# Changing a nanobody against a host attachment protein

The target is a host attachment protein from Burkholderiales, possibly a single domain of it: MEHPMKKTWIVVADEAIARLLEVDDRILKPVEELTDPDAHAKAAEMRHDAHGRRGNSITASAGEAELHQEGQRFAKQVAQRLAQFHQEGRFSSLKVVAAPRFLGYLRQAWSPQVAGIIADELDKDLVKASFDELEKRLLPAHA

The starting nanobody, numbered sequentially along its chain, is: EVQLVESGGGVVQPGGSLRLSCVASRITVSNYWMAWYRQTPGNQRDWLATILMLGTTLYADSVKGRFTVSRDNAKNTVYLQMNSLRPEDTALYYCRDENYDYWGQGTLVTVSS

Structure prediction before any mutation:
């Protein structure tokens, strides 16, 4: 049996959206999108309200605890999905790009098998970045 | 340059339906997050629905179950199917490219009896 091909994936995520991407000869190909619709809706509502009303000062500790727990649940969902893809042989190396707090949640959620193949981490929220921007920033020249 | 052109707005009775269209030029809609927003008189724009690059859809609670975002890649067009319309759905509806922050001109929907 031939050895498995080296297959690098990148996950780009924040607390609402995770983009699972395959690296194919310096091109990023989308594999799957994972979502937390409630977190996305809350972020959209906060942008609407953030302009100076209650949102800036009153997302109180109770609301922050709920956001924390929701972020942990979404990170577990992302980690479980990546563990499943890894068990299926879909990738053998992982680069993690995530918003800073979400990266912390992911570090607590990885299976040992996925954690052992993380090649790089970047603590940036690039979830809306174009494929061209991600390729320039995340993929080496002449790779 | 990128242009987003909405159409399909009009006057409809409560309980009625409309389908809005957003035709894009100079971008391929499946390469971006495409979204619908609306603006009611005297208020800021509210997010309604988004379709992600692989076709995953997200909805605001206020429209979930009544509105459906979709796209036709061959026509480079994003749709918003609006069912069970209510007077509070009266607004100017916008299509947006979430990645590059391009907006259309808007199409007016009026729901009144």
């Amino acid at each position: 049996m031939e050895h498995p091909m080296k297959k690098t994936w990148i996950v780009v995520a924040d607390e609402a959206i995770a983009r699972l991407l395959e690296v194919d000869d310096r091109i990023l190909k989308p594999v799957e999108e994972l979502t937390d619709p409630d977190a996305h809706a809350k972020a959209a509502e906060m942008r609407h309200d953030a302009h100076g009303r209650r949102g800036n000062s009153i997302t109180a500790s109770a609301g922050e605890a709920e956001l924390h727990q929701e972020g942990q649940r979404f990170a577990k969902q992302v980690a479980q999905r990546l563990a499943q893809f890894h068990q299926e042989g879909r990738f053998s190396s992982l680069k993690v790009v995530a918003a800073p707090r979400f990266l912390g949640y992911l570090r607590q959620a990885w299976s040992p098998q996925v954690a052992g193949i993380i090649a790089d981490e970047l603590d940036k929220d690039l979830v809306k970045a174009s494929f061209d921007e991600l390729e320039k920033r995340l993929l080496p020249a002449h790779a | 340059e990128v242009q987003l052109v909405e159409s399909g707005g009009g006057v409809v009775q409560p309980g009625g339906s409309l389908r809005l269209s957003c035709v894009a030029s100079r971008i391929t809609v499946s390469n971006y997050w495409m979204a619908w927003y609306r603006q009611t008189p005297g208020n800021q724009r509210d997010w309604l629905a988004t379709i992600l690059m692989l076709g995953t859809t997200l909805y605001a609670d206020s429209v979930k179950g009544r509105f459906t975002v979709s796209r036709d890649n061959a026509k480079n067009t994003v749709y918003l199917q609006m069912n069970s319309l209510r007077p509070e759905d009266t607004a100017l509806y916008y299509c947006r490219d979430e990645n590059y922050d391009y907006w259309g001109q808007g199409t007016l929907v009026t729901v009144s009896s």

All structures and outcomes here come from a model's predictions, and none is measured experimentally.

## p.Thr56Glu

What happens when glutamate replaces the binder's CDR2 residue Thr56?

Predicted affinity is far lower. Thr56 lies against target Glu33 and hydrogen-bonds to it, whereas the candidate cannot be placed reliably. Repulsion between the two carboxylates is a likely cause.

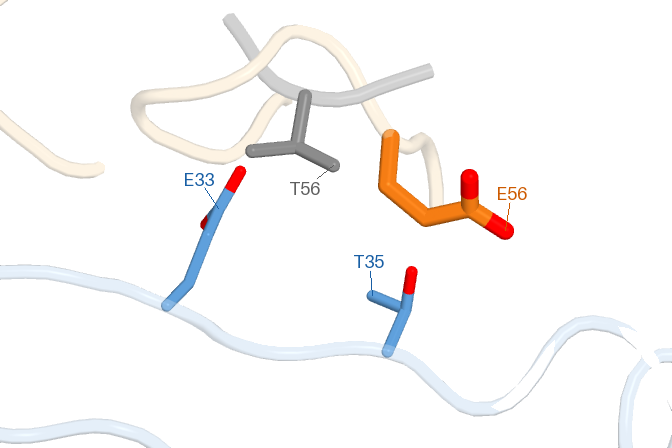
Binder p.Thr56Glu is shown with target Glu33 and Thr35, with the old side chain gray, the new one orange and the target's residues blue. Here and below, any dashes link polar atoms that lie close in one sampled model; the text counts only contacts that most of the models share.

## p.Glu98Gln

Can glutamine stand in for Glu98 in the binder's CDR3?

This change is predicted to be deleterious. Glu98 forms a salt bridge with target Lys128, which a neutral amide cannot reproduce. That loss may explain the result, although the candidate's binding mode is uncertain.

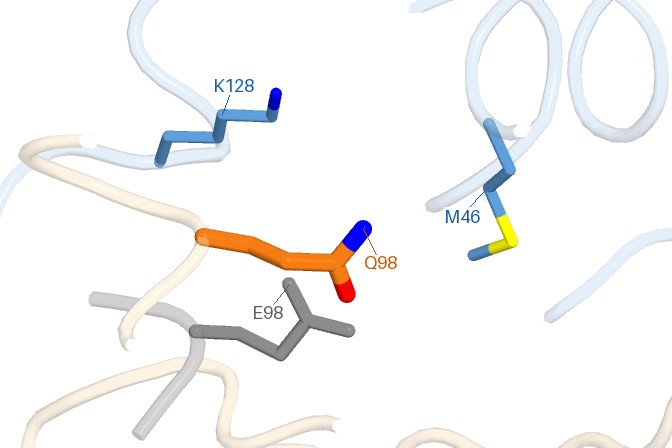
Binder p.Glu98Gln appears with target Met46 and Lys128.

## p.Met53Phe, p.Leu58Phe and p.Asn99Phe

How does the binder fare with three new phenylalanines across CDR2 and CDR3?

It is expected to be a much weaker binder. In the parent sequence, Met53 touches target Arg19 and Phe131, Leu58 meets target Thr35, Pro37 and His40, and Asn99 hydrogen-bonds to the target's Lys128 backbone. No dependable complex emerges. The rings may crowd these sites, but none can be blamed individually.

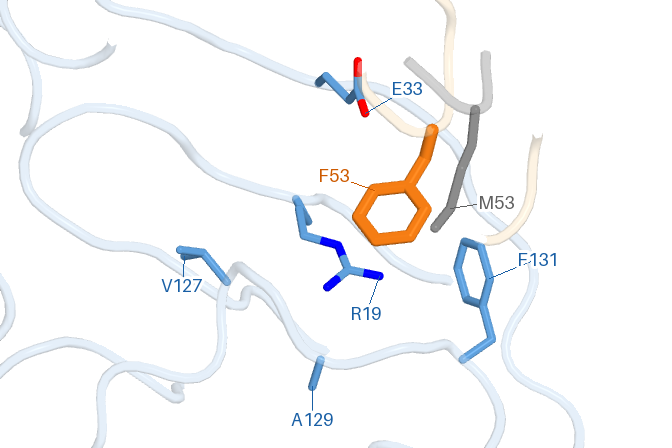
Binder p.Met53Phe is drawn with target Arg19, Glu33, Val127, Ala129 and Phe131.

## p.Trp33Tyr

What does tyrosine do in place of the binder's CDR1 Trp33?

The change is predicted to be neutral and is not kept. Tryptophan rests on target Ile17, Val127 and Lys128, while tyrosine touches Ile17 and Lys128 and hydrogen-bonds to the Val127 backbone. Binder Thr56 also loses its packing against target Glu33, so gains and losses may cancel.

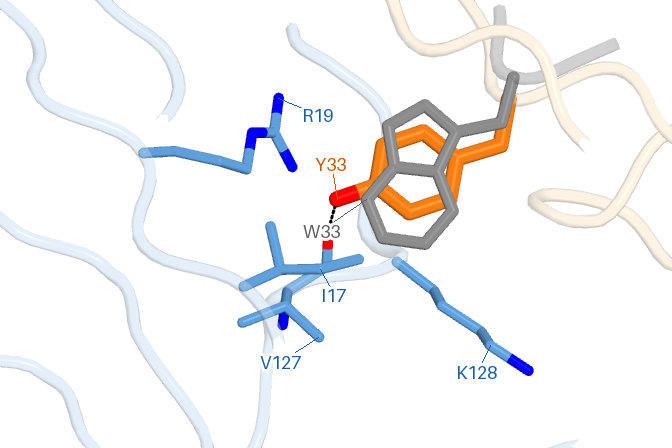
Binder p.Trp33Tyr appears with target Ile17, Arg19, Val127 and Lys128.

## p.Leu52His, p.Asn99Tyr and p.Tyr100Ser

What follows from histidine in CDR2, with tyrosine and serine in CDR3?

The combination is predicted to destabilize the complex greatly. Binder Leu52 originally contacts target Ile17 and Glu33, Asn99 bonds to the target backbone, and Tyr100 only grazes target Ser130. Polar histidine may suit Ile17 poorly, but three changes and an unreliable structure leave the cause open.

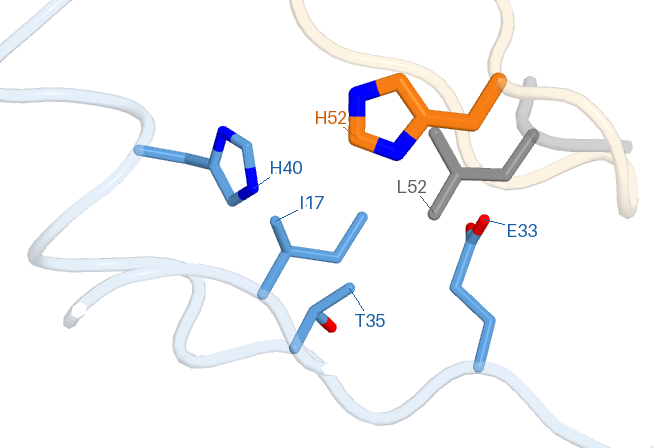
Binder p.Leu52His is shown with target Ile17, Glu33, Thr35 and His40.

## p.Thr50Lys and p.Leu58Ile

How do lysine and isoleucine perform together in CDR2?

The candidate is far inferior by the score. Binder Thr50 brushes target His40, which binder Leu58 also contacts, and the new side chains cannot be located with confidence. A long, charged lysine may be hard to accommodate here, though the pair does not isolate it.

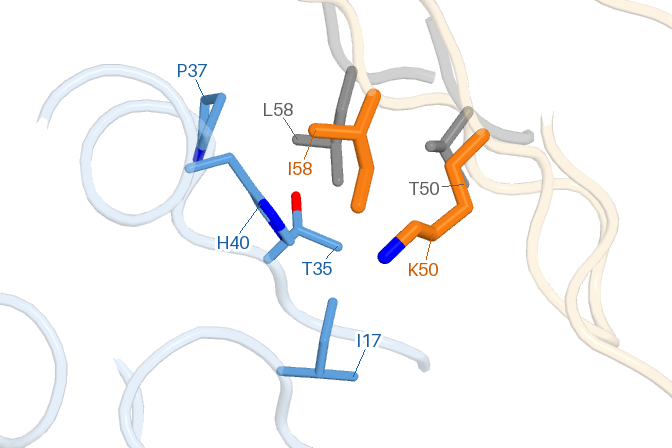
Binder p.Leu58Ile and p.Thr50Lys appear with target Ile17, Thr35, Pro37 and His40.

## p.Leu52Ile

Does exchanging binder Leu52 for its isomer matter?

Yes, predicted affinity is much lower. Leucine fits against target Ile17 and Glu33, while isoleucine yields no convincing arrangement. Since both are hydrophobic and differ in where they branch, this site probably depends on shape.

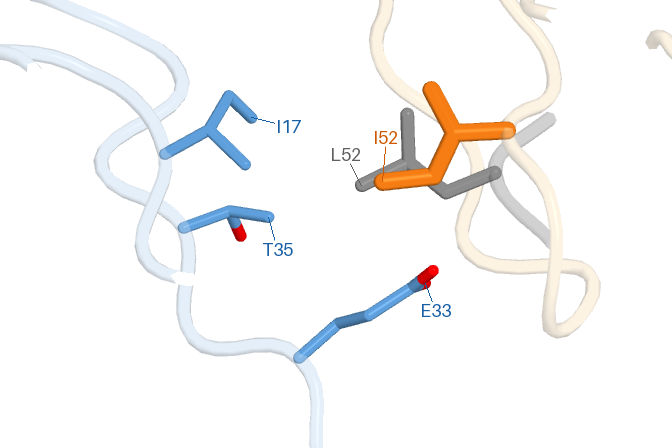
Binder p.Leu52Ile is drawn with target Ile17, Glu33 and Thr35.

## p.Asn99Glu

What is the effect of glutamate at binder position 99?

A weaker binder is expected. Asparagine's hydrogen bond to the target's Lys128 backbone gives way to one with the Ser130 backbone, plus packing along target Lys128, Ala129 and Ser130. Binder Tyr32 also reaches Ser130, but binder Thr56 and Leu58 lose packing against target Glu33 and Thr35, respectively. Those CDR2 losses may outweigh the gains.

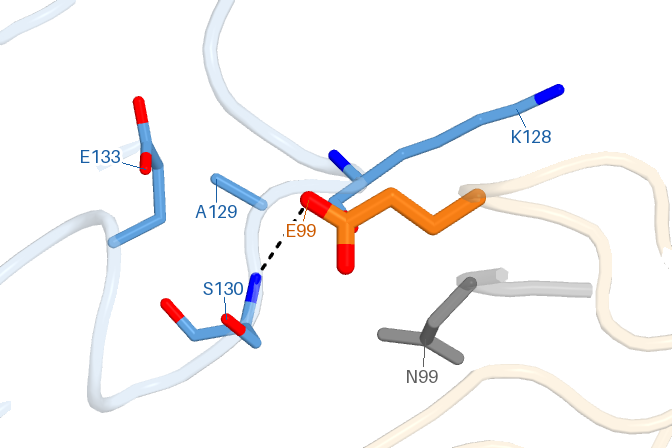
Binder p.Asn99Glu appears with target Lys128, Ala129, Ser130 and Glu133.

## p.Leu58Ile and p.Tyr100Arg

What if isoleucine at binder position 58 comes with arginine in CDR3?

The pair is predicted to be beneficial, and both changes enter the parent sequence. Ile58 keeps leucine's contacts with target Thr35, Pro37 and His40. Arg100 has no lasting partner, where tyrosine skimmed target Ser130. Binder Trp33 and Thr50 now press against target His40, suggesting a closer fit, though neither change earns the credit alone.

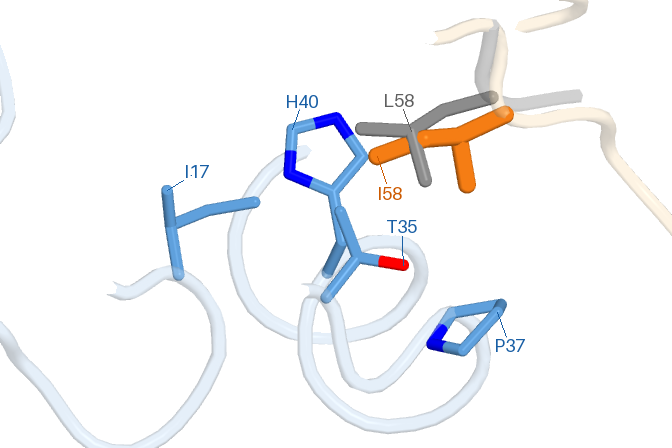
Binder p.Leu58Ile is shown with target Ile17, Thr35, Pro37 and His40.

## p.Trp33Phe and p.Ile58Lys

How does a smaller CDR1 ring combine with lysine in CDR2?

Together they are predicted to be strongly deleterious. Binder Trp33 spans target Ile17, His40, Val127 and Lys128, and Ile58 covers the patch around target Pro37. The candidate has no trustworthy placement. Burying a charge on that patch could be costly, but the two effects are not separated here.

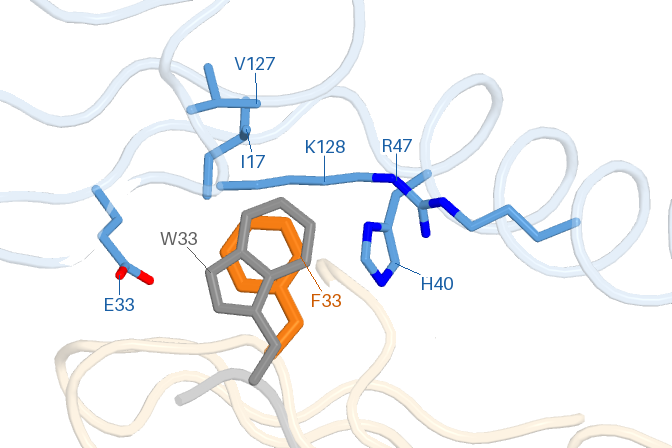
Binder p.Trp33Phe appears with target Ile17, Glu33, His40, Arg47, Val127 and Lys128.

## p.Ile58Phe

What does phenylalanine alone do at binder position 58?

It is predicted to destabilize the complex severely. The nanobody sits differently, with Phe58 against target Lys128 instead of Thr35, Pro37 and His40. The ring is plausibly too bulky for the original site.

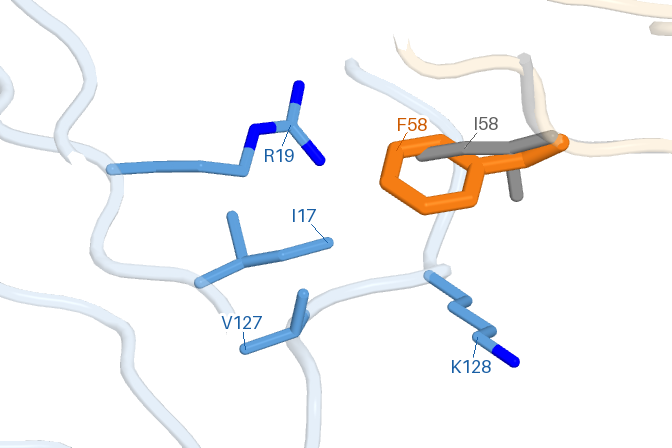
Binder p.Ile58Phe is drawn with target Ile17, Arg19, Val127 and Lys128, with the old binder superimposed on the new pose.

## p.Leu52Val, p.Arg96Tyr and p.Asn99Trp

What comes of shortening binder residue 52 while adding two aromatics to CDR3?

Predicted affinity ends up far lower. In the parent sequence, Leu52 contacts target Ile17 and Glu33, Arg96 scarcely reaches target Arg47 and His48, and Asn99 engages target Lys128. Valine may be too short or tryptophan too large, but the modelled complex is too uncertain to tell.

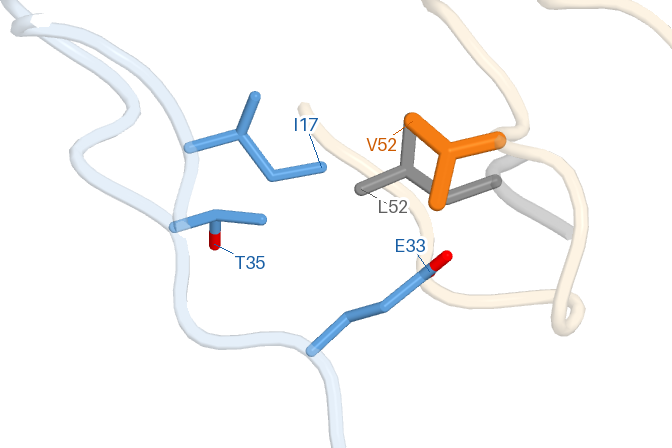
Binder p.Leu52Val appears with target Ile17, Glu33 and Thr35.

## p.Leu52Lys, p.Thr56Arg and p.Arg96Lys

How does the binder respond to two new positive charges in CDR2, plus lysine at 96?

This candidate is expected to be a far weaker binder. Its orientation is unresolved. Binder Leu52 and Thr56 both originally touch target Glu33, while Arg96 is peripheral. Opposite charges might attract Glu33, yet any attraction apparently fails to replace the existing packing and hydrogen bond.

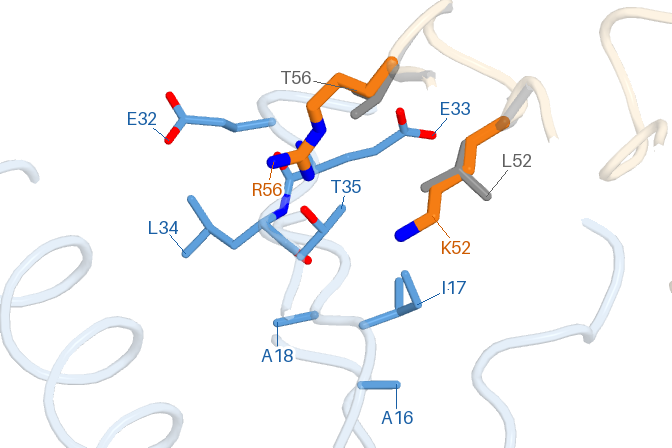
Binder p.Thr56Arg and p.Leu52Lys, overlaid on the earlier design's pose, appear with target residues including Ile17, Glu32, Glu33 and Thr35.

## p.Asn99Asp

Is aspartate interchangeable with the binder's Asn99?

No, it is predicted to be highly deleterious. Asp99 still touches target Lys128 but loses the hydrogen bond to its backbone, and binder Glu98 loses a backbone hydrogen bond with that lysine too. Aspartate's side chain lacks asparagine's hydrogen-bond donor, which may be why.

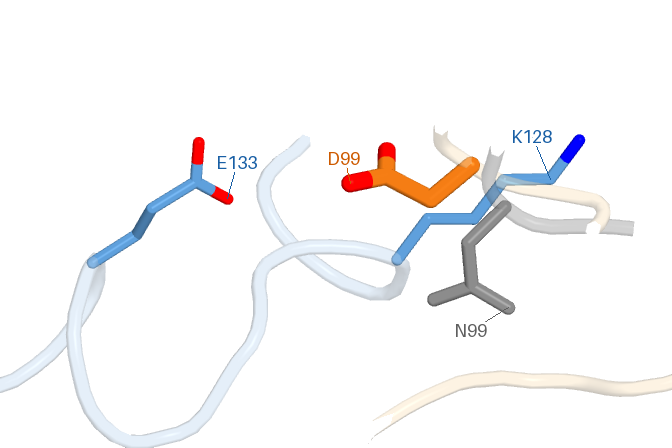
Binder p.Asn99Asp is shown with target Lys128 and Glu133.

## p.Trp33Phe

How does phenylalanine at binder position 33 fare by itself?

Predicted affinity is higher, and the change joins the parent sequence. Phe33 retains target Ile17, Val127 and Lys128 while giving up His40, so the contacts do not readily explain the gain. The result points to lysine as the problem in the earlier pairing with p.Ile58Lys.

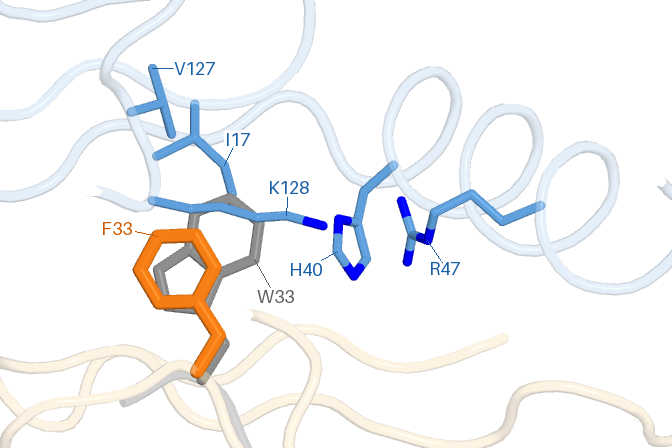
Binder p.Trp33Phe is drawn with target Ile17, His40, Arg47, Val127 and Lys128.

## p.Leu54Asn, p.Thr56Lys and p.Glu98Trp

What results from asparagine and lysine in CDR2, with tryptophan in CDR3?

By the score, this candidate is greatly inferior. Binder Leu54 normally lies along target Pro30, Glu32 and Glu33, Thr56 hydrogen-bonds to that same Glu33, and Glu98 now forms a salt bridge with target Arg47. No credible pose is found, and disturbing any of these could be responsible.

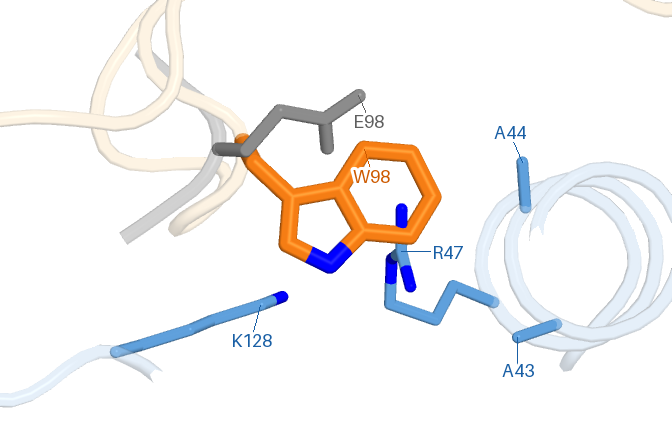
Binder p.Glu98Trp, overlaid on the earlier design's pose, appears with target Ala43, Ala44, Arg47 and Lys128.

## p.Phe33Tyr and p.Arg96Leu

What happens when binder residue 33 gains a hydroxyl and residue 96 becomes leucine?

The pair is predicted to destabilize the complex. Tyr33 keeps the ring's contacts and adds a hydrogen bond to the target's Val127 backbone. Leu96 has no stable partner but removes a like charge near target Arg47, and binder Glu98 gains a hydrogen bond to target His40. These seemingly favorable contacts do not explain the outcome.

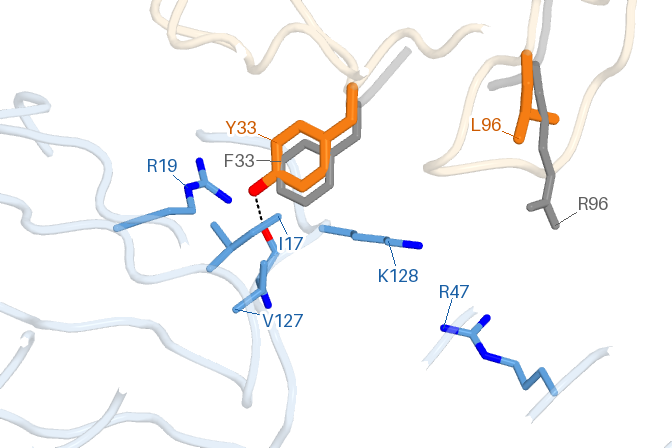
Binder p.Phe33Tyr and p.Arg96Leu appear with target Ile17, Arg19, Arg47, Val127 and Lys128.

## p.Thr50Ile, p.Arg96Val and p.Asn99Thr

How do isoleucine in CDR2 and valine and threonine in CDR3 perform together?

They are predicted to stabilize the complex, and all are kept. Binder Ile50 contacts target His40 without threonine's hydrogen bond. Val96 makes no persistent contact but removes the positive charge near target Arg47. Thr99 preserves the bond to the target's Lys128 backbone and shifts its packing to Ala129 and Ser130. Binder Phe33 also gains target Arg19, and Glu98 regains its salt bridge with target Lys128. Reduced repulsion may contribute, but no single change is isolated.

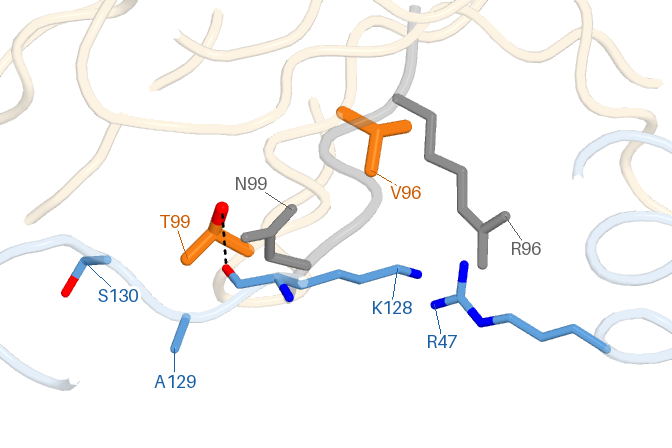
Binder p.Asn99Thr and p.Arg96Val are shown with target Arg47, Lys128, Ala129 and Ser130.

## The resulting design and what the target wants

The best design overall is: EVQLVESGGGVVQPGGSLRLSCVASRITVSNYFMAWYRQTPGNQRDWLAIILMLGTTIYADSVKGRFTVSRDNAKNTVYLQMNSLRPEDTALYYCVDETRDYWGQGTLVTVSS

It carries p.Trp33Phe, p.Thr50Ile, p.Leu58Ile, p.Arg96Val, p.Asn99Thr and p.Tyr100Arg. Its predicted affinity is far higher than the starting nanobody's, and its interface is modelled confidently.

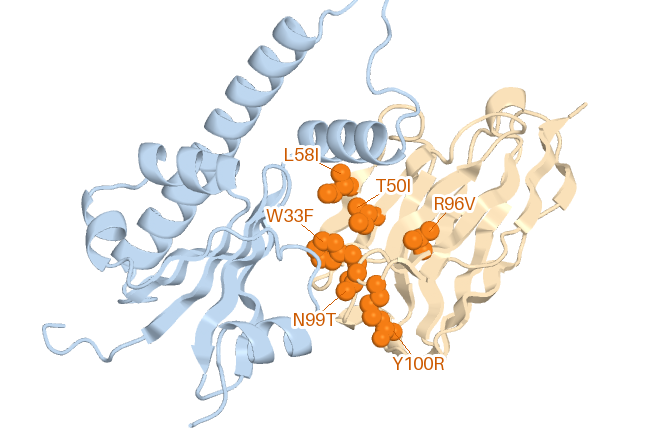
The whole final complex shows the target in pale blue and the binder in pale orange, with side chains that differ from the start as orange spheres.

The predictions favor a closely fitted, uncharged CDR2 surface. Binder Leu52, Met53, Leu54 and Thr56 gather around target Glu33, combining packing with hydrogen bonds, while aliphatic Ile50 and Ile58 meet target His40. In CDR1, phenylalanine at 33 is favored against target Ile17, Val127 and Lys128. The binder's framework residues Tyr37, Trp47 and Trp103 contact the target's helical surface, though no candidate changes them.

In CDR3, the predictions favor Glu98, paired with target Arg47 and Lys128, and a small, neutral hydrogen-bond donor at 99. Val96 and Arg100 are supported only in combination with other changes.

The single changes to avoid in the binder are isoleucine at 52, glutamate at 56, phenylalanine at 58, glutamine at 98 and either acid at 99. Every candidate that adds a positive charge to CDR2 is also expected to bind far more weakly, although each carries several changes.